# Shaping a nanobody against smoothelin-like protein 1

The target was smoothelin-like protein 1 from Thoracicalcarea, or possibly a single domain of it. The site lay across several helices and their adjoining loops, and the binder was a 121-residue nanobody.

Target sequence: MLFWVQCRLRDYKTIKVENFSTSWADGMAFCALIHHFFPDAFDFNKLDPRNRRYNFDLAFRTADQRAGIFPLLDADDMVSMEKPDWKSVFAYIQSIYAVLK

Starting nanobody: QVQLVESGGGLVQAGGSLRLSCTASGYSGSFHQWAWYRQAPGKERELVAAINILGITKYADSVKGRFTISRDNTKNTVSLQMDSLKPEDTAVYYCNARGIRRETRPLLDFWGQGTQVTVSS

Predicted structure:
């Protein structure tokens, strides 16, 4: 799974995914992964890592609207946590993989 | 042509149970997501439960602990077990199935015609 994500994101030079927790904390990795599959959905280069809630909402909404991937993560929960729960992140990424691989 | 057909609705006393079922025909693949929605008269349609292809579930807070969603991929069927029913659960229940075509990746979104659930006090 980690290798698959890294391969999908090889053209996203500002994004480094090393785990299923802290690498996803600012929402930018989620946005990059969804943008990889739907590059016309939003402008990735205008995103700001500091806008964590916006990034989570954008990624989760886009995945649902464009691919029918039900959000398993809550943006409010994600921004309230210092470290994302790795099991929850992994489950959501598996659901993306199952649909878009 | 894809069709979703709900069954198992009806009239039940408060505290009772019903099991809804929805079967898809005319679709050659597996859906990556099933959901149940409900709509009471004069209300907006609301999500009740969803289950994805990995078997991960999500429930509305109002039904959590009382309702259980399950799927059978071999029969293209989703079920909703409804226990401890309340008058507030009275609504038309709709099944929803979502898939994506591999080649073009368009979202496929199908809805049943609905089944009435009535919970008497």
């Amino acid at each position: 799974m980690l290798f698959w994500v890294q391969c999908r994101l090889r053209d996203y030079k500002t994004i480094k995914v090393e785990n299923f927790s802290t690498s996803w904390a600012d929402g930018m990795a989620f946005c990059a992964l969804i943008h990889h599959f739907f590059p016309d959905a939003f402008d990735f280069n205008k995103l700001d890592p500091r806008n964590r809630r916006y990034n989570f909402d954008l990624a989760f909404r886009t995945a649902d609207q464009r691919a029918g991937i039900f959000p398993l993560l809550d943006a409010d929960d994600m921004v309230s946590m210092e470290k994302p729960d790795w099991k929850s992140v992994f489950a959501y990424i598996q659901s993306i993989y199952a649909v878009l691989k | 042509q894809v069709q979703l057909v709900e069954s198992g609705g009806g009239l039940v006393q408060a505290g009772g149970s019903l099991r809804l079922s929805c079967t898809a025909s005319g679709y050659s693949g597996s859906f990556h997501q099933w959901a149940w929605y409900r709509q009471a008269p004069g209300k907006e349609r609301e999500l009740v439960a969803a289950i994805n292809i990995l078997g991960i579930t999500k429930y509305a807070d109002s039904v959590k602990g009382r309702f259980t969603i399950s799927r059978d991929n071999t029969k293209n069927t989703v079920s909703l077990q409804m226990d401890s029913l309340k008058p507030e659960d009275t609504a038309v229940y709709y099944c929803n199935a979502r898939g994506i075509r591999r080649e073009t990746r368009p979202l496929l979104d199908f809805w049943g015609q609905g089944t009435q659930v009535t919970v008497s006090s």

Residues are numbered sequentially along each chain, without an antibody numbering scheme. On the target, a helical stretch from Asp64 to Ala67 ran into a loop carrying Gly68, Phe70 and Leu72. The site also took in a helical surface from Ala91 to Leu100, along with Phe37 and Phe38.

All structures and binding effects described here were computed, and none was measured in a laboratory. Each design was made from the current lead, the best design up to that point, and compared with it.

## The loop around the target's Phe70

The first design made the substitution His32→Gly in CDR1, which was predicted to diminish binding sharply. The histidine had hydrogen-bonded to the backbone of the target's Ala67 and Gly68 and rested against its Val99. Without it, no reliable complex emerged, suggesting that the starting interface depended on those contacts.

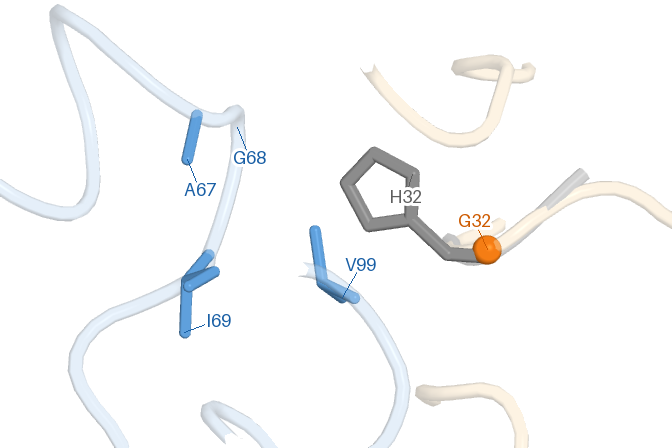
His32→Gly beside the target's Ala67, Gly68 and Val99, with the old side chain gray, the new one orange and target residues blue. Dashes in these pictures mark polar contacts in a single prediction; the text goes by what most predictions agree on, which may be fewer bonds.

Gln33→Ser, Ile56→Phe and Gly99→Asp came together, and computed binding went up substantially. Ser33 stayed against the target's Phe70 but moved its hydrogen bond from that residue's backbone to Gly68's. Phe56 kept isoleucine's contact with the target's Leu72 and also reached Ala91, a nonpolar pair well suited to an aromatic ring. Asp99 made no lasting contact. The binder's Asn52 gained a hydrogen bond to the target's Ser95, which Leu54 stopped touching. The credit could not be divided, and all three substitutions entered the current lead.

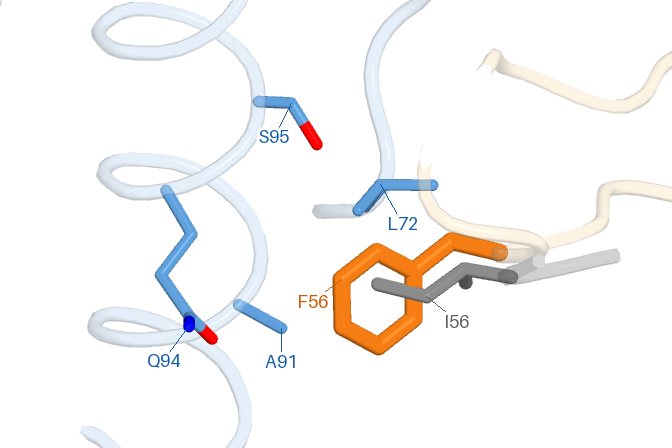
Ile56→Phe with the target's Leu72, Ala91, Gln94 and Ser95.

## CDR2 and CDR3 across the target's helices

With Leu107→Phe in CDR3, the predicted effect was strongly negative. The ring lay against the target's Ala67 and Gly68, just as leucine had, but the surroundings shifted. Ser33 lost its hydrogen bond, Ile100 moved from the target's Ala67 to Val99, and Phe56 and Lys58 picked up contacts. The bulkier side chain may have unsettled the fit.

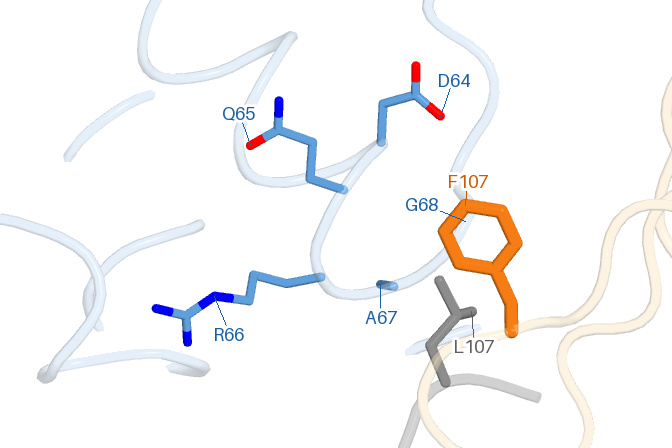
Leu107→Phe along the target's Asp64 to Gly68.

A design combining Leu54→Tyr, Phe56→Thr and Leu107→Ala was far inferior by the score. The original residues had covered three patches of the target: Gln94 and Ala98, Leu72 and Ala91, and Ala67 and Gly68, respectively. The variant could not be placed with confidence. Shrinking two hydrophobic side chains plausibly cost packing, though no single substitution could be blamed.

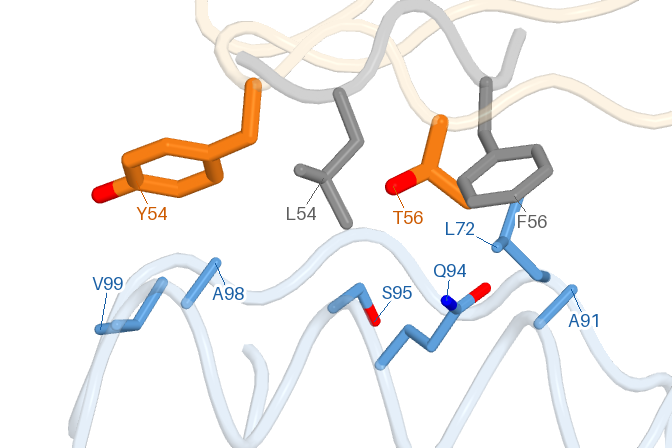
Leu54→Tyr and Phe56→Thr near the target's Leu72, Ala91, Gln94 and Ala98.

Pairing Asn52→Phe with Arg98→Thr sent computed binding steeply down. Asn52 had touched the target's Phe70 while hydrogen-bonding to Ser95, and Arg98 had held the target's Asp64 through a salt bridge and a backbone hydrogen bond. Phenylalanine has no polar side-chain group, and threonine is short and uncharged, which may explain why no dependable binding arrangement was found.

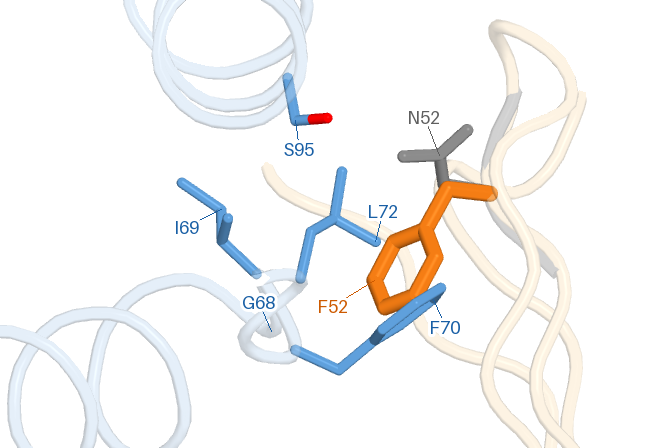
Asn52→Phe, laid onto the earlier design's pose, near the target's Phe70, Leu72 and Ser95.

Ala50→Asp, Ile100→Leu and Leu107→Pro were together predicted to be severely damaging. Ala50 had sat against the target's Phe70, Ile100 against Ala67, and Leu107 against Ala67 and Gly68. The new complex was too uncertain to read. A charge beside the Phe70 ring or a proline constraining CDR3 could each have been costly.

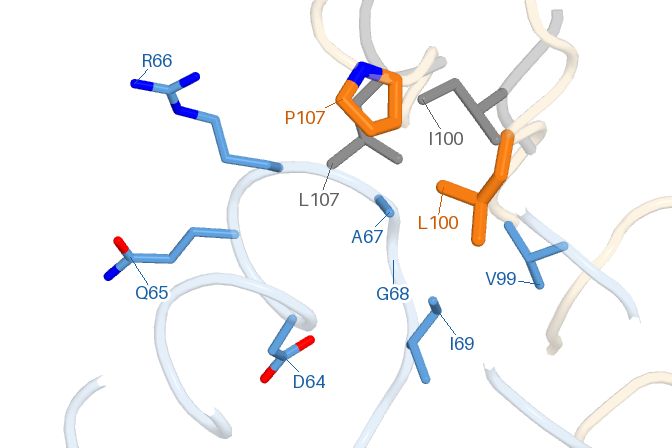
Ile100→Leu and Leu107→Pro, laid onto the earlier design's pose, near the target's Ala67, Gly68 and Val99.

## CDR3 near the target's Val99 and Leu100

On its own, Ile100→Tyr was predicted to boost binding. Isoleucine had touched only the target's Ala67, whereas tyrosine reached Phe38, Arg66, Ala67, Val99 and Leu100. Its broad ring apparently filled a largely hydrophobic space between separate parts of the target chain. The binder's Arg102 also gained a hydrogen bond to the backbone of the target's Leu100. This design became the current lead.

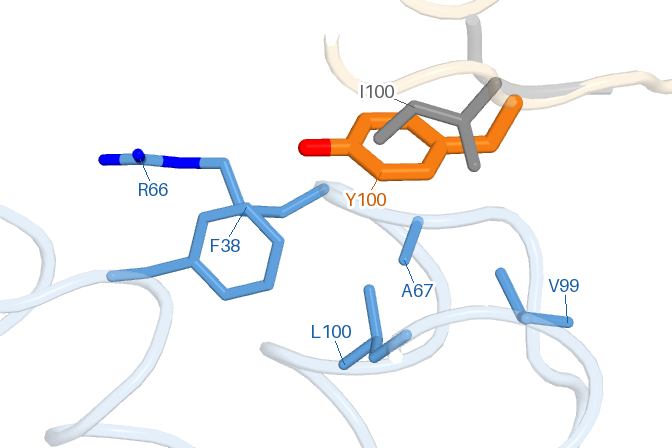
Ile100→Tyr among the target's Phe38, Arg66, Ala67, Val99 and Leu100.

Leu54→Asp with Tyr100→Arg was predicted to diminish binding greatly, and gave no trustworthy model of the complex. Both substitutions put charges where uncharged side chains had packed: Leu54 against the target's Gln94 and Ala98, and Tyr100 in its newly occupied patch. Arginine may have been a poor match for nonpolar neighbours and the target's own Arg66, but its effect was not isolated.

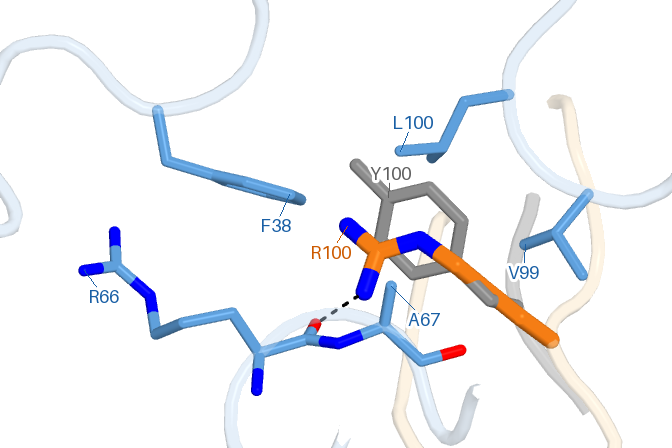
Tyr100→Arg with the target's Phe38, Arg66, Ala67, Val99 and Leu100.

The next design carried Pro106→Ile and Asp109→Glu, and was superior by the score. Neither position touched the target consistently, before or after. The binder's Arg102 traded its hydrogen bond to the target's Leu100 for packing against that residue. The contacts did not explain the gain, although CDR3 might have settled differently. Both substitutions were carried forward in the current lead.

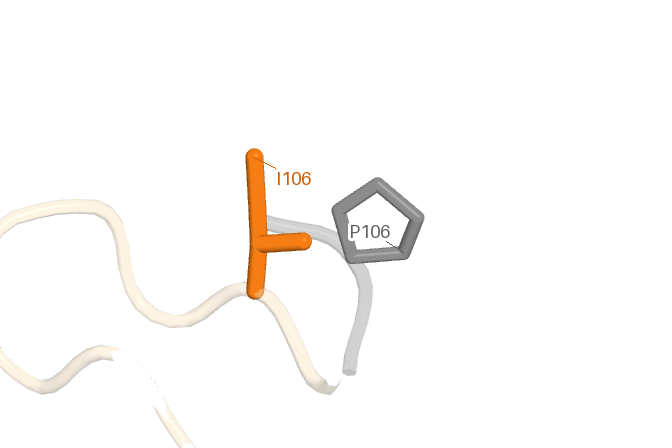
Pro106→Ile, with no target residue close enough to be drawn.

## Around the target's Ser95, Val99 and Gly68

For Asn52→Leu alone, computed binding went down markedly. Leucine kept the contact with the target's Phe70 and added Leu72, but could not hydrogen-bond to Ser95. Ala35 and Phe56 gained contacts, while Lys58 left the target's Phe70 for the backbone of Pro71. Since leucine and asparagine are similar in size, the polar amide was probably what mattered.

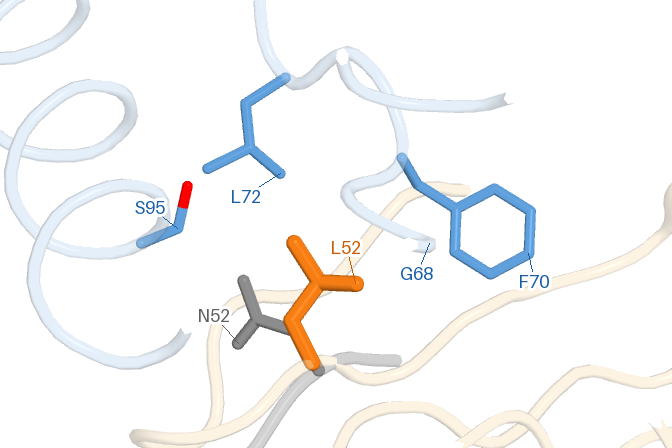
Asn52→Leu with the target's Gly68, Phe70, Leu72 and Ser95.

His32→Phe together with Arg102→Tyr had a negative predicted effect. By now His32 only rested against the target's Val99, and phenylalanine extended that contact to Ile69 and Ser95. Arg102 had packed against the target's Leu100 and hydrogen-bonded to the backbone of Lys101, but tyrosine merely grazed Leu100. That loss may have outweighed the added packing, or the new ring at 32 may itself have fitted poorly.

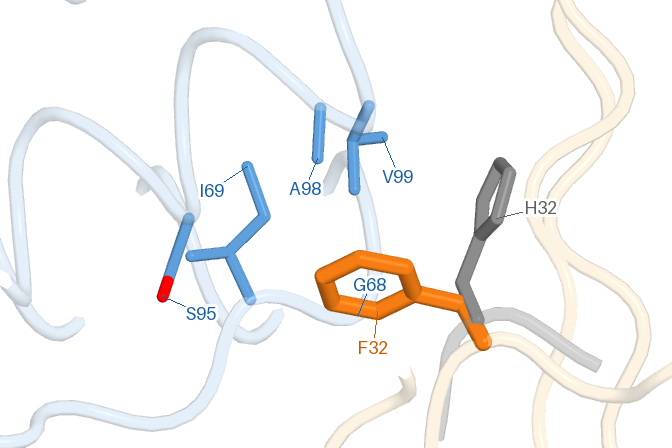
His32→Phe near the target's Ile69, Ser95 and Val99.

The combination of His32→Gly, Ser33→Thr and Arg105→Gly was predicted to be tolerated, scoring about level with the current lead, which stayed in place. The glycines gave up His32's contact with the target's Val99 and Arg105's hydrogen bond to the backbone of Phe37. Thr33 remained against the target's Phe70 and restored a hydrogen bond to Gly68 that Ser33 no longer made. His32 seemed to matter less than at the start, perhaps because its own hydrogen bonds had already gone.

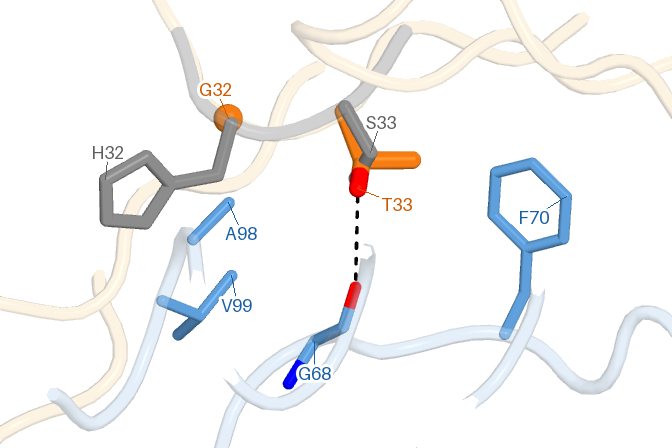
Ser33→Thr and His32→Gly with the target's Gly68, Phe70, Ala98 and Val99.

## The target's Asp64 and the CDR2 face

Ile53→Phe and Arg98→Asn were jointly predicted to be damaging. Phe53 settled against the target's Ala98, which isoleucine had only brushed. Asn98, however, lost arginine's salt bridge and hydrogen bond with the target's Asp64 and scarcely reached Gly68. A short, neutral amide was probably a poor replacement for a long, positive side chain opposite an acid.

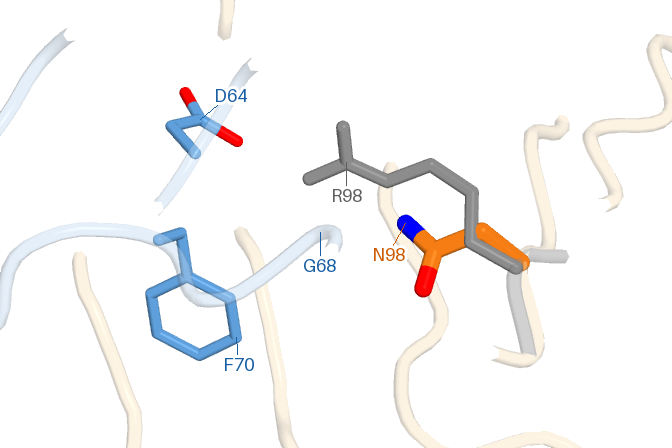
Arg98→Asn with the target's Asp64, Gly68 and Phe70.

Computed binding also went down with Asn52→His and Arg98→His. His52 kept a polar link to the target's Ser95, now through its backbone, and packed against both Ser95 and Phe70. Phe56 and Arg102 gained contacts too. But His98, shorter than arginine and mostly uncharged, lost Asp64 and only skimmed Gly68, again suggesting that the salt bridge was valuable.

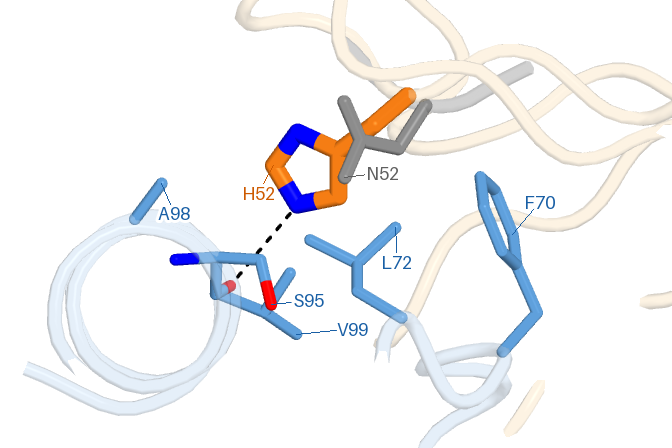
Asn52→His near the target's Phe70, Leu72 and Ser95.

The design with Leu54→Tyr and Thr57→Asp was inferior by the score. Tyr54 retained leucine's contact with the target's Ala98 but lost Gln94. Thr57 had lightly touched the target's Phe70 and Leu72, and aspartate brushed only Leu72. Lys58 gained a hydrogen bond to the backbone of the target's Pro71, while Asn52 lost its bond to Ser95, a possible source of the decline.

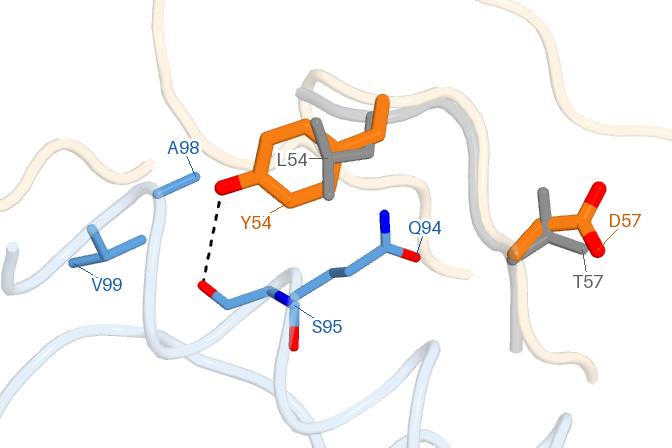
Leu54→Tyr and Thr57→Asp with the target's Gln94, Ser95, Ala98 and Val99.

His32→Gly paired with Lys58→Phe left computed binding essentially unchanged, and was not carried forward. Glycine again gave up the target's Val99, while Phe58 lay against the target's Phe70 as lysine had. Either an aliphatic chain or a ring could apparently cover that surface, although opposing effects of the two substitutions could not be excluded.

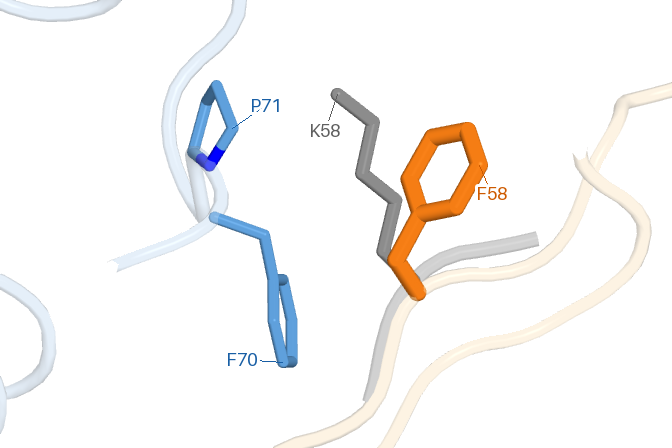
Lys58→Phe beside the target's Phe70 and Pro71.

## The flanks of CDR3

Arg102→Trp and Leu107→Trp were together predicted to diminish binding heavily. Trp102 touched the target's Phe37 and Leu100 but lost the hydrogen bond to Lys101. Trp107 kept leucine's contacts with the target's Arg66, Ala67 and Gly68, and added packing and a backbone hydrogen bond at Gln65. Meanwhile Ser33, Arg98 and Tyr100 lost their packing against the target's Phe70, Gly68 and Arg66, respectively. As with Phe107, the extra bulk may have disturbed neighbouring contacts.

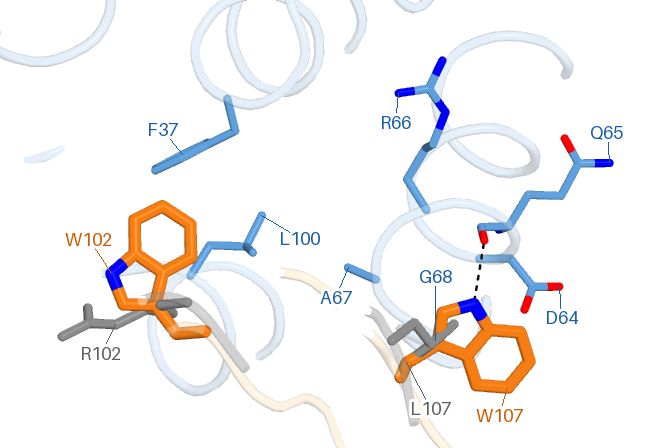
Leu107→Trp and Arg102→Trp with the target's Phe37, Gln65 to Gly68, and Leu100.

## The assembled interface

The best design carried Gln33→Ser, Ile56→Phe, Gly99→Asp, Ile100→Tyr, Pro106→Ile and Asp109→Glu. It was far superior to the starting nanobody by the score, and its interface was predicted with confidence.

Final nanobody: QVQLVESGGGLVQAGGSLRLSCTASGYSGSFHSWAWYRQAPGKERELVAAINILGFTKYADSVKGRFTISRDNTKNTVSLQMDSLKPEDTAVYYCNARDYRRETRILLEFWGQGTQVTVSS

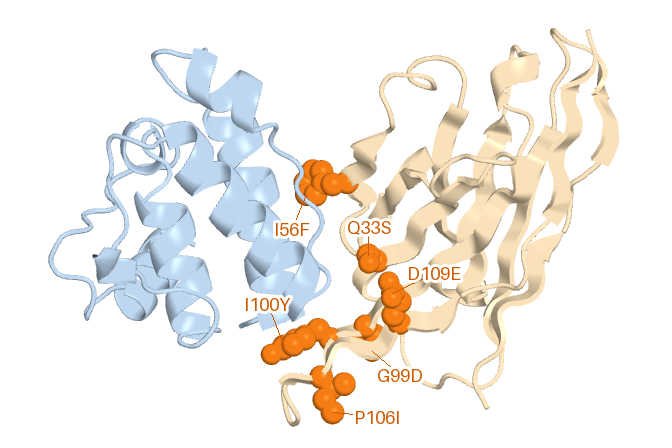
The whole final complex, with the target pale blue, the binder pale orange and side chains that differ from the start shown as orange spheres.

## What this target wants from a binder

The predictions favored hydrophobic coverage held in place by specific polar contacts. The clearest gain from one substitution came from Tyr100, a large aromatic residue spanning the target's Phe38, Arg66, Ala67, Val99 and Leu100. Phe56 against the target's Leu72 and Ala91 was also favored, though only as part of a group. Leucine was preferred at binder position 54, against Gln94 and Ala98, and at 107, along Arg66 to Gly68. The binder's Ser33, Ala50, Asn52 and Lys58 surrounded the target's Phe70.

Among the polar contacts, the predictions favored Asn52 for its hydrogen bond to the target's Ser95. They also favored Arg98 opposite the target's Asp64 and Arg102 reaching the backbone of Lys101, although neither arginine was changed alone. Binder positions 32, 58 and 105 appeared more forgiving once the rest of the interface had developed.

The predictions argued against a nonpolar residue at binder position 52, a shorter one at 98 and aromatic bulk at 107. Designs that put charges at the packing positions 50, 54 or 100 also fared poorly, always alongside other substitutions. Extra contacts were not enough to raise computed binding when established ones were lost along the way.